# Nanobody variants against a Bacillus ArsR-family transcriptional regulator

The target is an ArsR-family transcriptional regulator from Bacillus, possibly a single domain of it.

Target sequence: MSNVLEVKTDDIELIKVMSHPVRIQIVSHLTKNGKTNVTELVGLLDLPQSTISQHLTKLKSNKIVQAERRGLEVYYSTISHKANKIVSIVAS

Starting nanobody (VHH), numbered sequentially along the chain: DVQLQESGGGLVQAGGSLRLSCAASGSISSFIRVGWWRQAPGKEREFVARITSGGDIKLADSVKGRFTISIDSAENTLALQMNRLKPEDTAVYYCFAVGLLVYWGQGTQVTVSS

Predicted starting complex, target first:
């Protein structure tokens, strides 16, 4: 008897959002290195700040990352167990 | 999984030279970008240098003319040659690589005494 896995709408959206090389790289970095500011992500990924910000907004609106203001800098960290697992599987 | 291991750190007098190496468990030429960041005590991590798979090099302004980044394909290593070292260069130096994911080494301490 085989089990049929029911796929939730939220999980499909998670997979869609994670389906971008820049967003995988952001989540991978945050999972492994912890809280990171936008300036470091820009330098690390060698992309314009506006591009990084658009990806961070997409991740935040889908509850994959959260933002925390510390002085003049905004720091991001991961908050989705499932997103972190997707990155772990892709890394293996 | 990709593992990065730095070596070559140590204590050196101001004006001296040091060469850092970073070994990768996979082919270093398979990464889009490889390079170095550093972190001094109580400070944020700071970009130092990177080289792309196409050979394009970027250096931080603070190290231009003193540091050279290169890939040794035969040894499968990334190198950072650091000349005319200053006490301000004292930091933990981290190798990083960008491929499918972002990978970091454990870091190697560089201390420049005056």

All structures and changes in binding described here come from computation, not measurement.

## 1. Arg50 to Lys

Mutating the binder's Arg50 to Lys in CDR2 is predicted to be deleterious. Lysine keeps the positive charge but replaces the broad guanidinium group with a compact amine. Neither this variant nor the starting design docks with confidence, so contacts cannot explain the difference. The starting design remains the current lead.

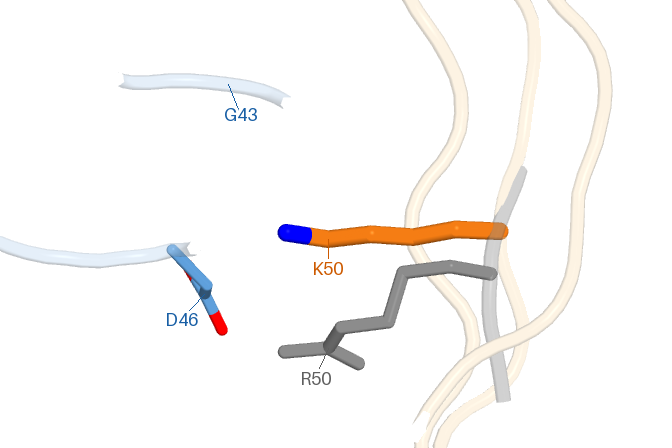
Arg50 to Lys with target Gly43 and Asp46; close-ups show the old side chain in gray, the new one in orange and target residues in blue. In every panel, a dashed line is a polar contact in that particular model; some don't hold up in repeat predictions, and the text doesn't count them.

## 2. Arg33 to Leu, Leu100 to Asp, Leu101 to Thr

The variant combining Arg33 to Leu in CDR1 with Leu100 to Asp and Leu101 to Thr in CDR3 underperforms the current lead in silico. It removes a charge from CDR1 and makes a hydrophobic stretch of CDR3 polar. No reliable binding mode emerges, and the mutations are dropped.

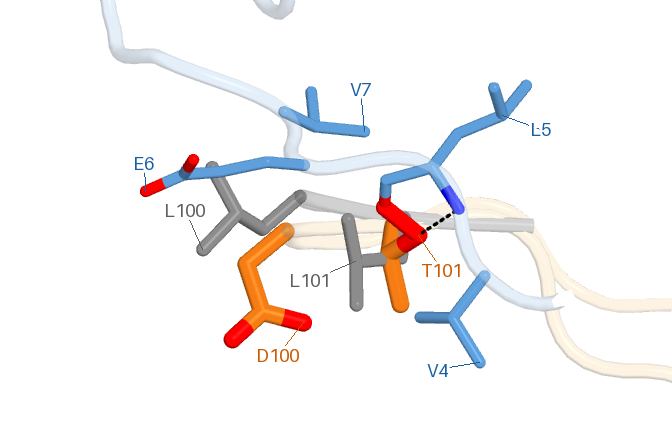
Leu100 to Asp and Leu101 to Thr with target Val4, Leu5, Glu6 and Val7, the old binder overlaid on the new pose.

## 3. Leu101 to Arg

The calculation disfavors Leu101 to Arg. A long, charged side chain replaces a hydrophobic one in the binder's CDR3, but the complex remains too uncertain to assign contacts to either. Leu101 stays.

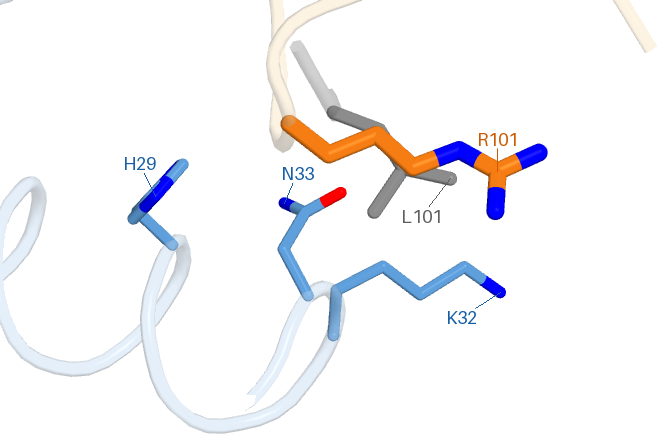
Leu101 to Arg with target His29, Lys32 and Asn33, the old binder overlaid on the new pose.

## 4. Arg33 to Lys

Arg33 to Lys is predicted to diminish binding. The binder's CDR1 keeps its charge while losing some capacity for hydrogen bonding. With no dependable pose before or after, the cause is unresolved, and the current lead is unchanged.

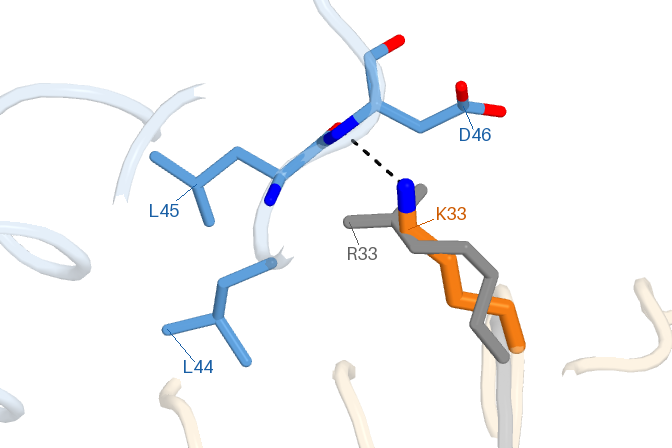
Arg33 to Lys with target Leu44, Leu45 and Asp46.

## 5. Arg33 to Glu

Changing Arg33 to Glu is predicted to be damaging. Reversing the charge at this CDR1 position leaves the binder's placement as uncertain as conserving it did. Arg33 is retained.

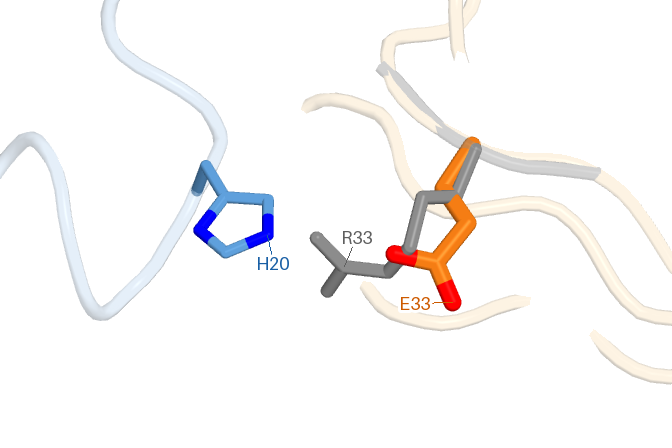
Arg33 to Glu with target His20, the old binder overlaid on the new pose.

## 6. Val102 to Lys

Val102 to Lys underperforms the current lead in silico. A small, branched hydrophobic residue in CDR3 gives way to a flexible cation, which is generally costly to bury. Whether burial matters here cannot be judged without a trustworthy complex. The mutation is set aside.

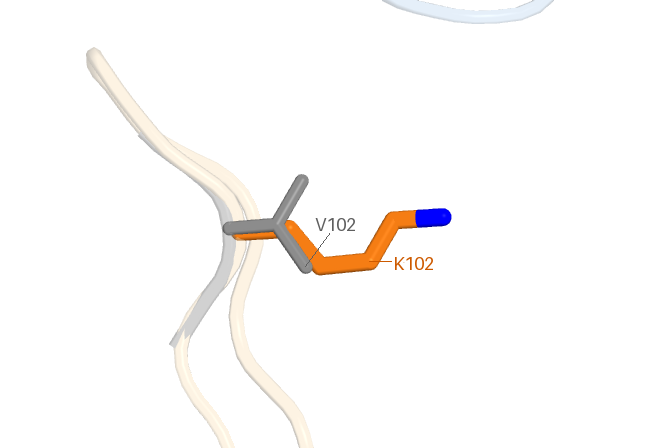
Val102 to Lys, with the old binder overlaid on the new pose and no target residue close enough to be drawn.

## 7. Arg33 to Phe, Gly99 to Ala, Leu101 to Phe

Together, Arg33 to Phe, Gly99 to Ala and Leu101 to Phe are disfavored by the calculation. The variant adds aromatic rings to CDR1 and CDR3 and restricts the CDR3 backbone by removing a glycine. It still finds no well-defined position on the target, and none of the mutations is kept.

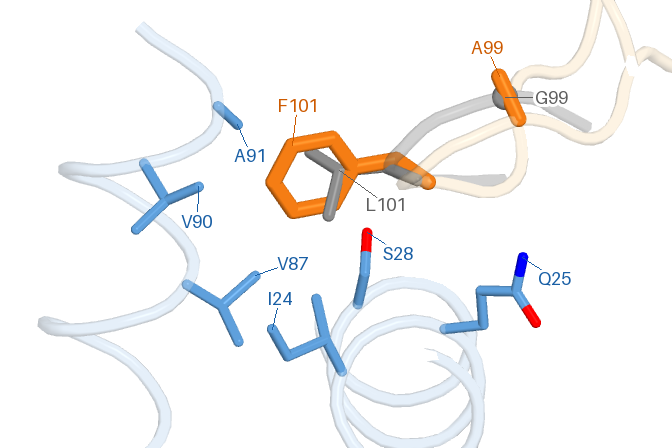
Gly99 to Ala and Leu101 to Phe with target Ile24, Gln25, Ser28, Val87, Val90 and Ala91.

## 8. Arg33 to Ile, Leu101 to Val

Pairing Arg33 to Ile with Leu101 to Val is predicted to be deleterious. Both new binder residues are hydrophobic and beta-branched, and both are shorter than those they replace. The docking stays ambiguous, so neither can be singled out. The starting design is still the current lead.

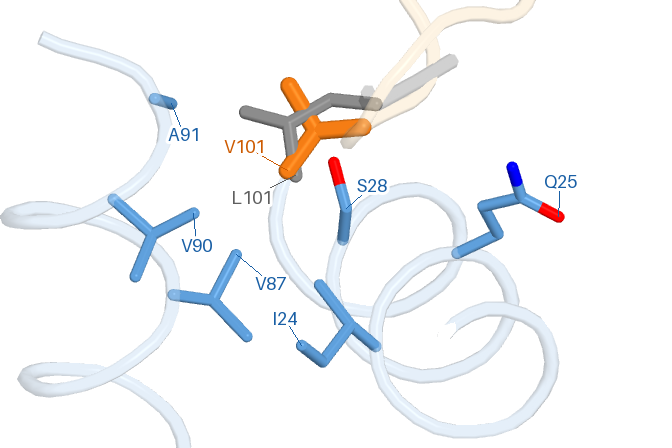
Leu101 to Val with target Ile24, Gln25, Ser28, Val87, Val90 and Ala91.

## 9. Gly99 to Ala, Val102 to Asn

The CDR3 mutations Gly99 to Ala and Val102 to Asn are jointly predicted to diminish binding. One reduces backbone freedom, and the other substitutes a polar amide for a hydrophobic side chain. No credible interface is available to interpret, and both are discarded.

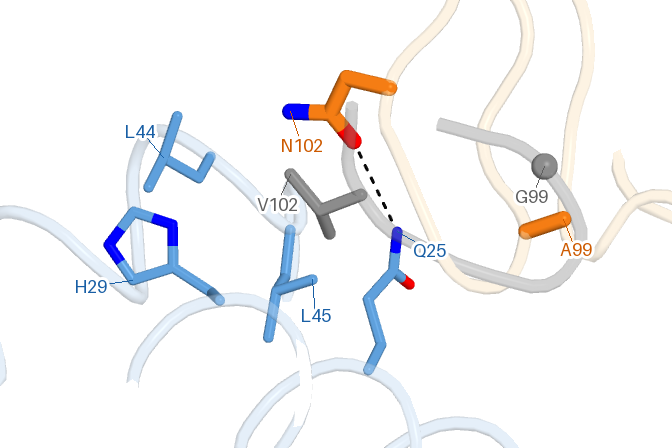
Gly99 to Ala and Val102 to Asn with target Gln25, His29, Leu44 and Leu45.

## 10. Arg33 to Ile, Val102 to Ile

The combination of Arg33 to Ile and Val102 to Ile is predicted to boost binding, and it becomes the current lead. The previously unplaced binder now adopts a defined pose. Its Ile33 rests against target Leu45 and Asp46, while its Ile102 contacts target Leu44 and Leu45.

These adjacent target leucines offer a hydrophobic patch on a helix, which plausibly suits the two nonpolar side chains. Ile33 brought no gain alongside Val101 in variant 8, hinting that the extra carbon at position 102 matters, but neither mutation is tested alone.

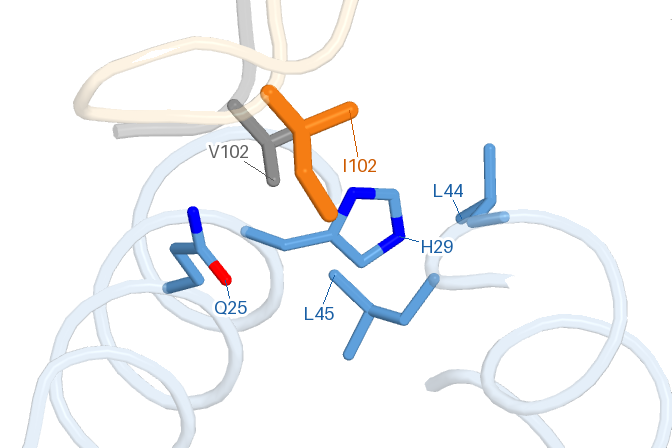
Val102 to Ile with target Gln25, His29, Leu44 and Leu45.

## 11. Thr52 to Lys, Leu100 to Ile, Leu101 to Val

With Thr52 to Lys, Leu100 to Ile and Leu101 to Val, the variant outperforms the current lead in silico by a wide margin and replaces it. In CDR2, Thr52 only grazed the target's loop residue Asp46. The longer, positively charged Lys52 lies against it and forms a salt bridge, while the binder's Ile33 loses its contact with that aspartate.

In CDR3, Leu100 made a backbone hydrogen bond to target Gln25, whereas Ile100 makes a hydrophobic contact with target Val90. Val101 keeps the contact that Leu101 had with target Ala91 and also meets Ser28. Charge pairing and a closer fit to these helical residues may both contribute, although their shares cannot be separated here.

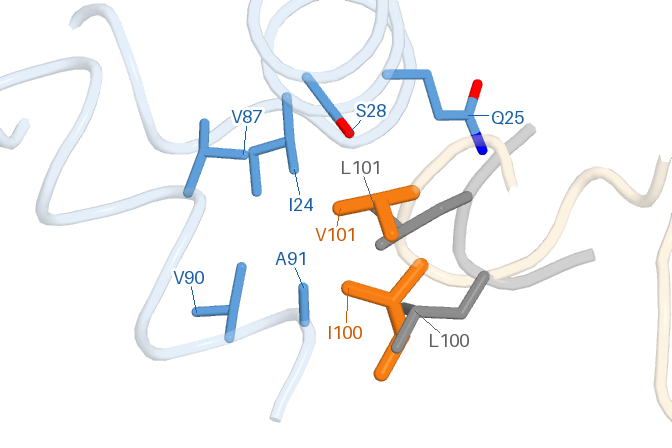
Leu100 to Ile and Leu101 to Val with target Ile24, Gln25, Ser28, Val87, Val90 and Ala91.

## 12. Lys52 to Ser

Lys52 to Ser is predicted to be damaging. The salt bridge and packing with target Asp46 disappear, and the short, neutral serine makes no persistent contact with the target. This single mutation supports the inference that position 52 benefits from reach and positive charge, both of which the original threonine also lacked. Lys52 stays.

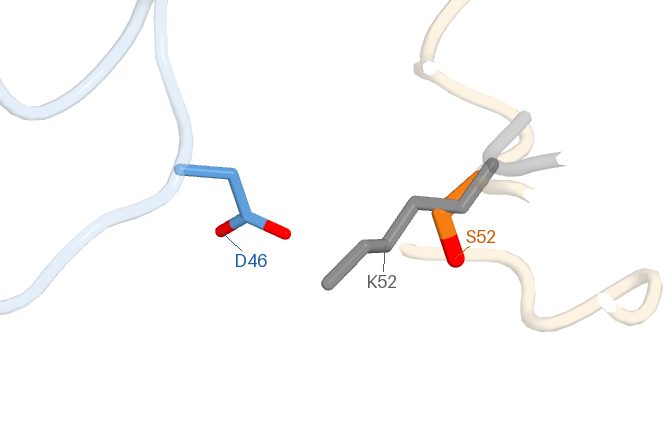
Lys52 to Ser with target Asp46.

## 13. Gly99 to Ser, Ile100 to His, Ile102 to Leu

The calculation strongly disfavors the combination of Gly99 to Ser, Ile100 to His and Ile102 to Leu. In the current lead, the backbone of Gly99 hydrogen-bonds to target Gln25, Ile100 contacts target Val90, and Ile102 nestles among target Gln25, His29, Leu44 and Leu45.

The variant can no longer be placed reliably. Reduced backbone freedom, a polar ring beside Val90 or altered branching at position 102 could each disturb the fit of CDR3. All three mutations are rejected.

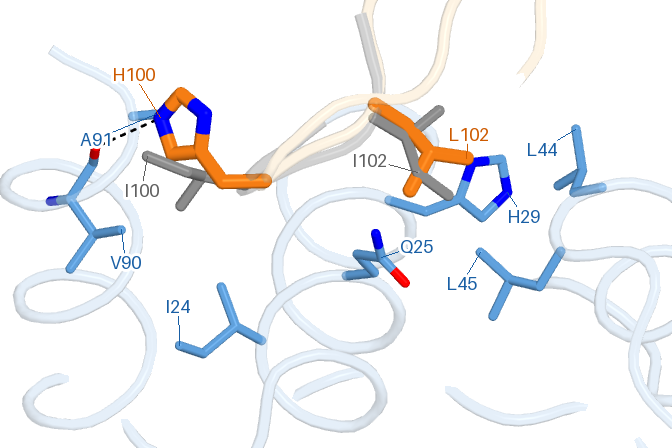
Ile100 to His and Ile102 to Leu with target Ile24, Gln25, His29, Leu44, Leu45, Val90 and Ala91.

## 14. Ile100 to Phe

Ile100 to Phe is predicted to be neutral. The binder's new ring preserves the contact with target Val90 and extends to Ala91. This nonpolar site appears to have room for a larger side chain without rewarding it. The current lead keeps Ile100.

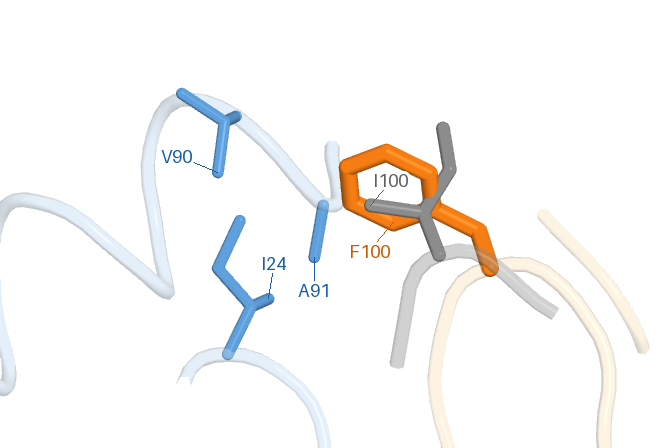
Ile100 to Phe with target Ile24, Val90 and Ala91.

## 15. Val98 to Ile

Val98 to Ile in CDR3 is predicted to diminish binding sharply. Both residues touch target Gln25 and Leu45, so the contacts do not account for the loss. One possibility is that the space is already filled and the added carbon crowds the interface or the loop itself. Val98 is retained.

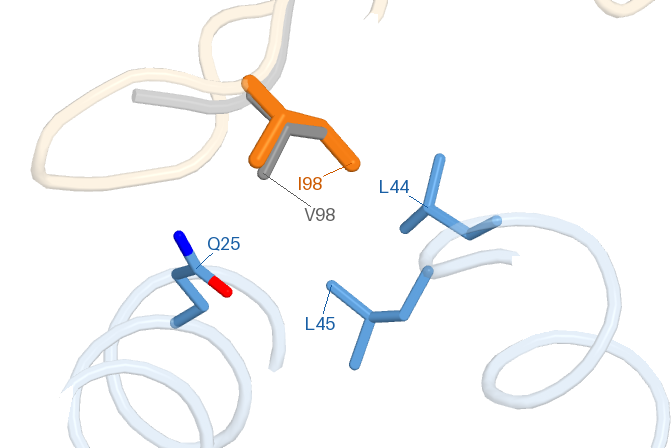
Val98 to Ile with target Gln25, Leu44 and Leu45.

## 16. Ile100 to Leu, Ile102 to His, Tyr103 to Arg

The variant carrying Ile100 to Leu, Ile102 to His and Tyr103 to Arg falls far short in silico, heavily underperforming the current lead. Before mutation, Ile100 contacts target Val90, Ile102 sits among target Gln25, His29, Leu44 and Leu45, and Tyr103 only brushes target Ala91. Afterward, the pose is no longer well defined.

A polar histidine could be a poor partner for the target leucines. As in variant 13, however, Ile102 is replaced along with other residues, so its role is not isolated. The current lead is unchanged.

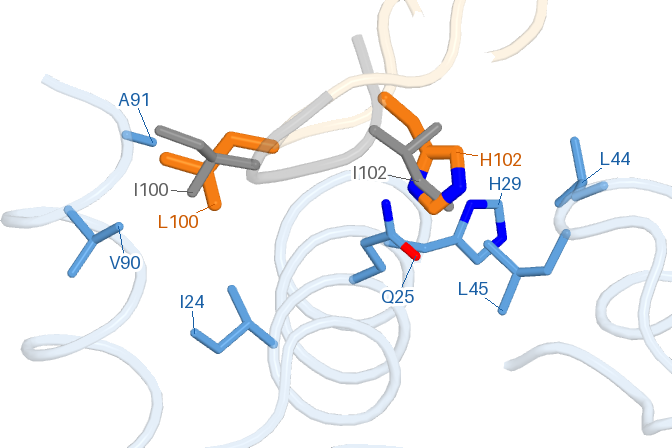
Ile100 to Leu and Ile102 to His with target Ile24, Gln25, His29, Leu44, Leu45, Val90 and Ala91.

## 17. Ile32 to Gln

Ile32 to Gln in CDR1 is predicted to be beneficial, and this variant becomes the current lead. Old and new side chains alike make only marginal contact with target Gln25, leaving the gain unexplained by contacts. A polar amide may suit the edge of the interface better than a hydrocarbon, or it may affect the shape of the loop.

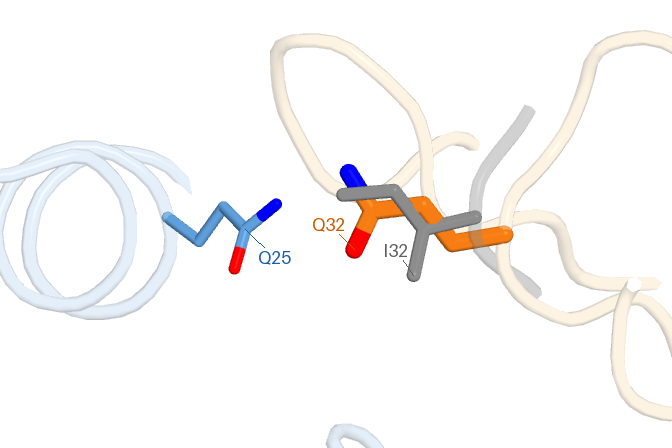
Ile32 to Gln with target Gln25.

## 18. Ile33 to Lys, Phe96 to Met, Val101 to Pro

Introducing Ile33 to Lys, Phe96 to Met and Val101 to Pro together is predicted to be highly damaging. Lys33 preserves the isoleucine's contact with target Leu45, hydrogen-bonds to the backbone of Leu44 and Leu45, and forms a salt bridge with Asp46. Met96 touches target Leu44, as Phe96 did. Pro101 keeps target Ser28 but exchanges Ala91 for Lys32.

Elsewhere, binder Lys58 gains a salt bridge to target Asp46, and binder Ile100 reaches target Ile24 and Ala91. Packing is lost between binder Lys52 and target Asp46, binder Ile102 and target Leu45, and binder Trp104 and target His29. The new interactions may fail to offset this disrupted packing, and proline may distort CDR3. No single mutation can be blamed, and none is kept.

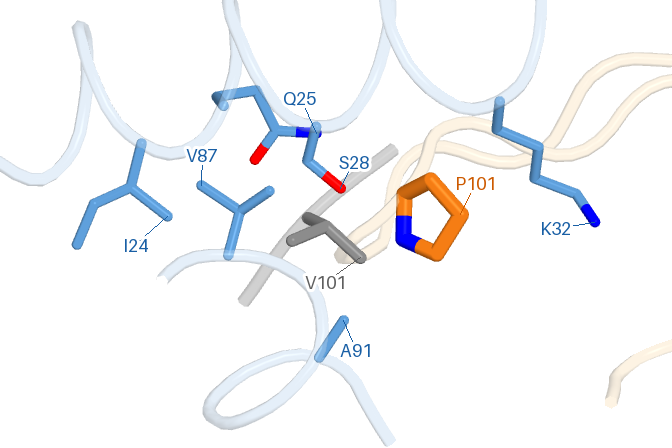
Val101 to Pro with target Ile24, Gln25, Ser28, Lys32, Val87 and Ala91.

## 19. Arg50 to Lys, Phe96 to His, Ile100 to Met

Arg50 to Lys, Phe96 to His and Ile100 to Met, taken together, are strongly disfavored by the calculation. Lys50 maintains the arginine's salt bridge with target Asp46, packs against that residue and hydrogen-bonds to the backbone of target Gly43. His96 keeps the contact with target Leu44 and adds a hydrogen bond to its backbone. Met100, like Ile100, touches target Val90.

The binder's Gln32 also gains a hydrogen bond to target Gln25, and its Ile33 regains contact with target Asp46. These additions do not explain the decline. Burying histidine in place of phenylalanine beside a leucine may be costly, and Lys50 was also unfavorable in variant 1, although without a reliable pose. The current lead stands.

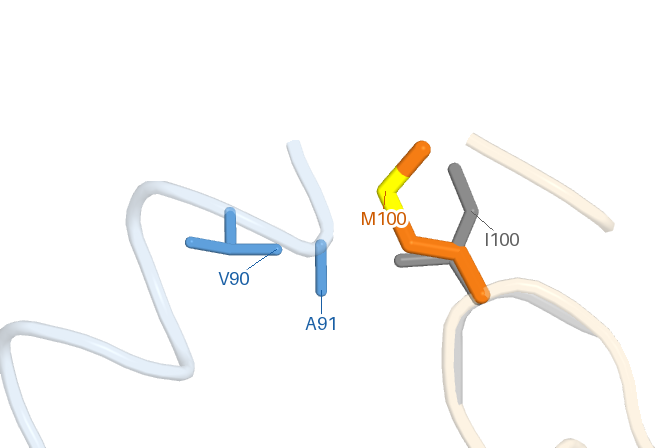
Ile100 to Met with target Val90 and Ala91.

## The resulting design and the target's preferences

Variant 17 is the best design overall and far outperforms the starting nanobody in silico. It carries Ile32 to Gln, Arg33 to Ile, Thr52 to Lys, Leu100 to Ile, Leu101 to Val and Val102 to Ile. Its interface is predicted with moderate confidence.

Final sequence: DVQLQESGGGLVQAGGSLRLSCAASGSISSFQIVGWWRQAPGKEREFVARIKSGGDIKLADSVKGRFTISIDSAENTLALQMNRLKPEDTAVYYCFAVGIVIYWGQGTQVTVSS

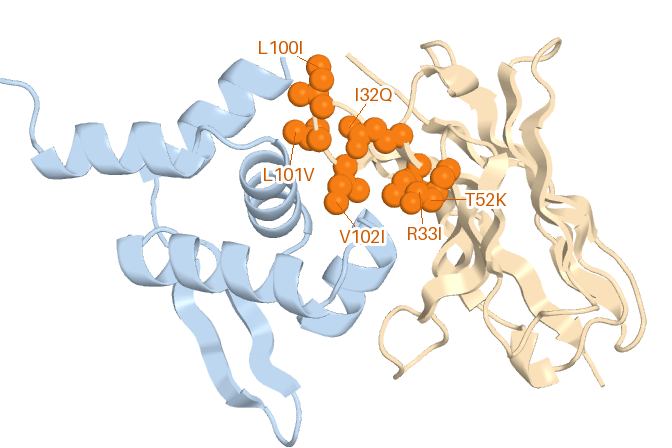
The whole final complex, with the target in pale blue, the binder in pale orange and side chains that differ from the start as orange spheres.

The predictions favor hydrophobic cover for target Leu44 and Leu45. Binder Ile33 and Val98 contact Leu45, Phe96 contacts Leu44, and Ile102 spans both along with target His29. The framework residues Trp37 and Trp104 also meet Leu44, the former reaching target Glu40 and Gly43 and the latter His29. Further along the interface, binder Gly99 hydrogen-bonds through its backbone to target Gln25, Val101 fits against target Ser28 and Ala91, and position 100 accepts either Ile or Phe against target Val90.

Around this core, the models favor long cationic side chains facing the target's acids: binder Arg50 and Lys52 at Asp46, and framework Arg45 at Glu40. Framework Glu44 hydrogen-bonds to target Asn37 and Tyr75, and Gln is preferred to Ile at the binder's peripheral position 32.

The clearest changes to avoid, on these predictions, are enlarging Val98 to Ile and shortening Lys52 to Ser. Combinations that replace Phe96 or Ile102 also fare much worse, though neither position is isolated in them. The calculations favor preserving the close nonpolar fit and the charge pairing at Asp46 over simply adding polar contacts.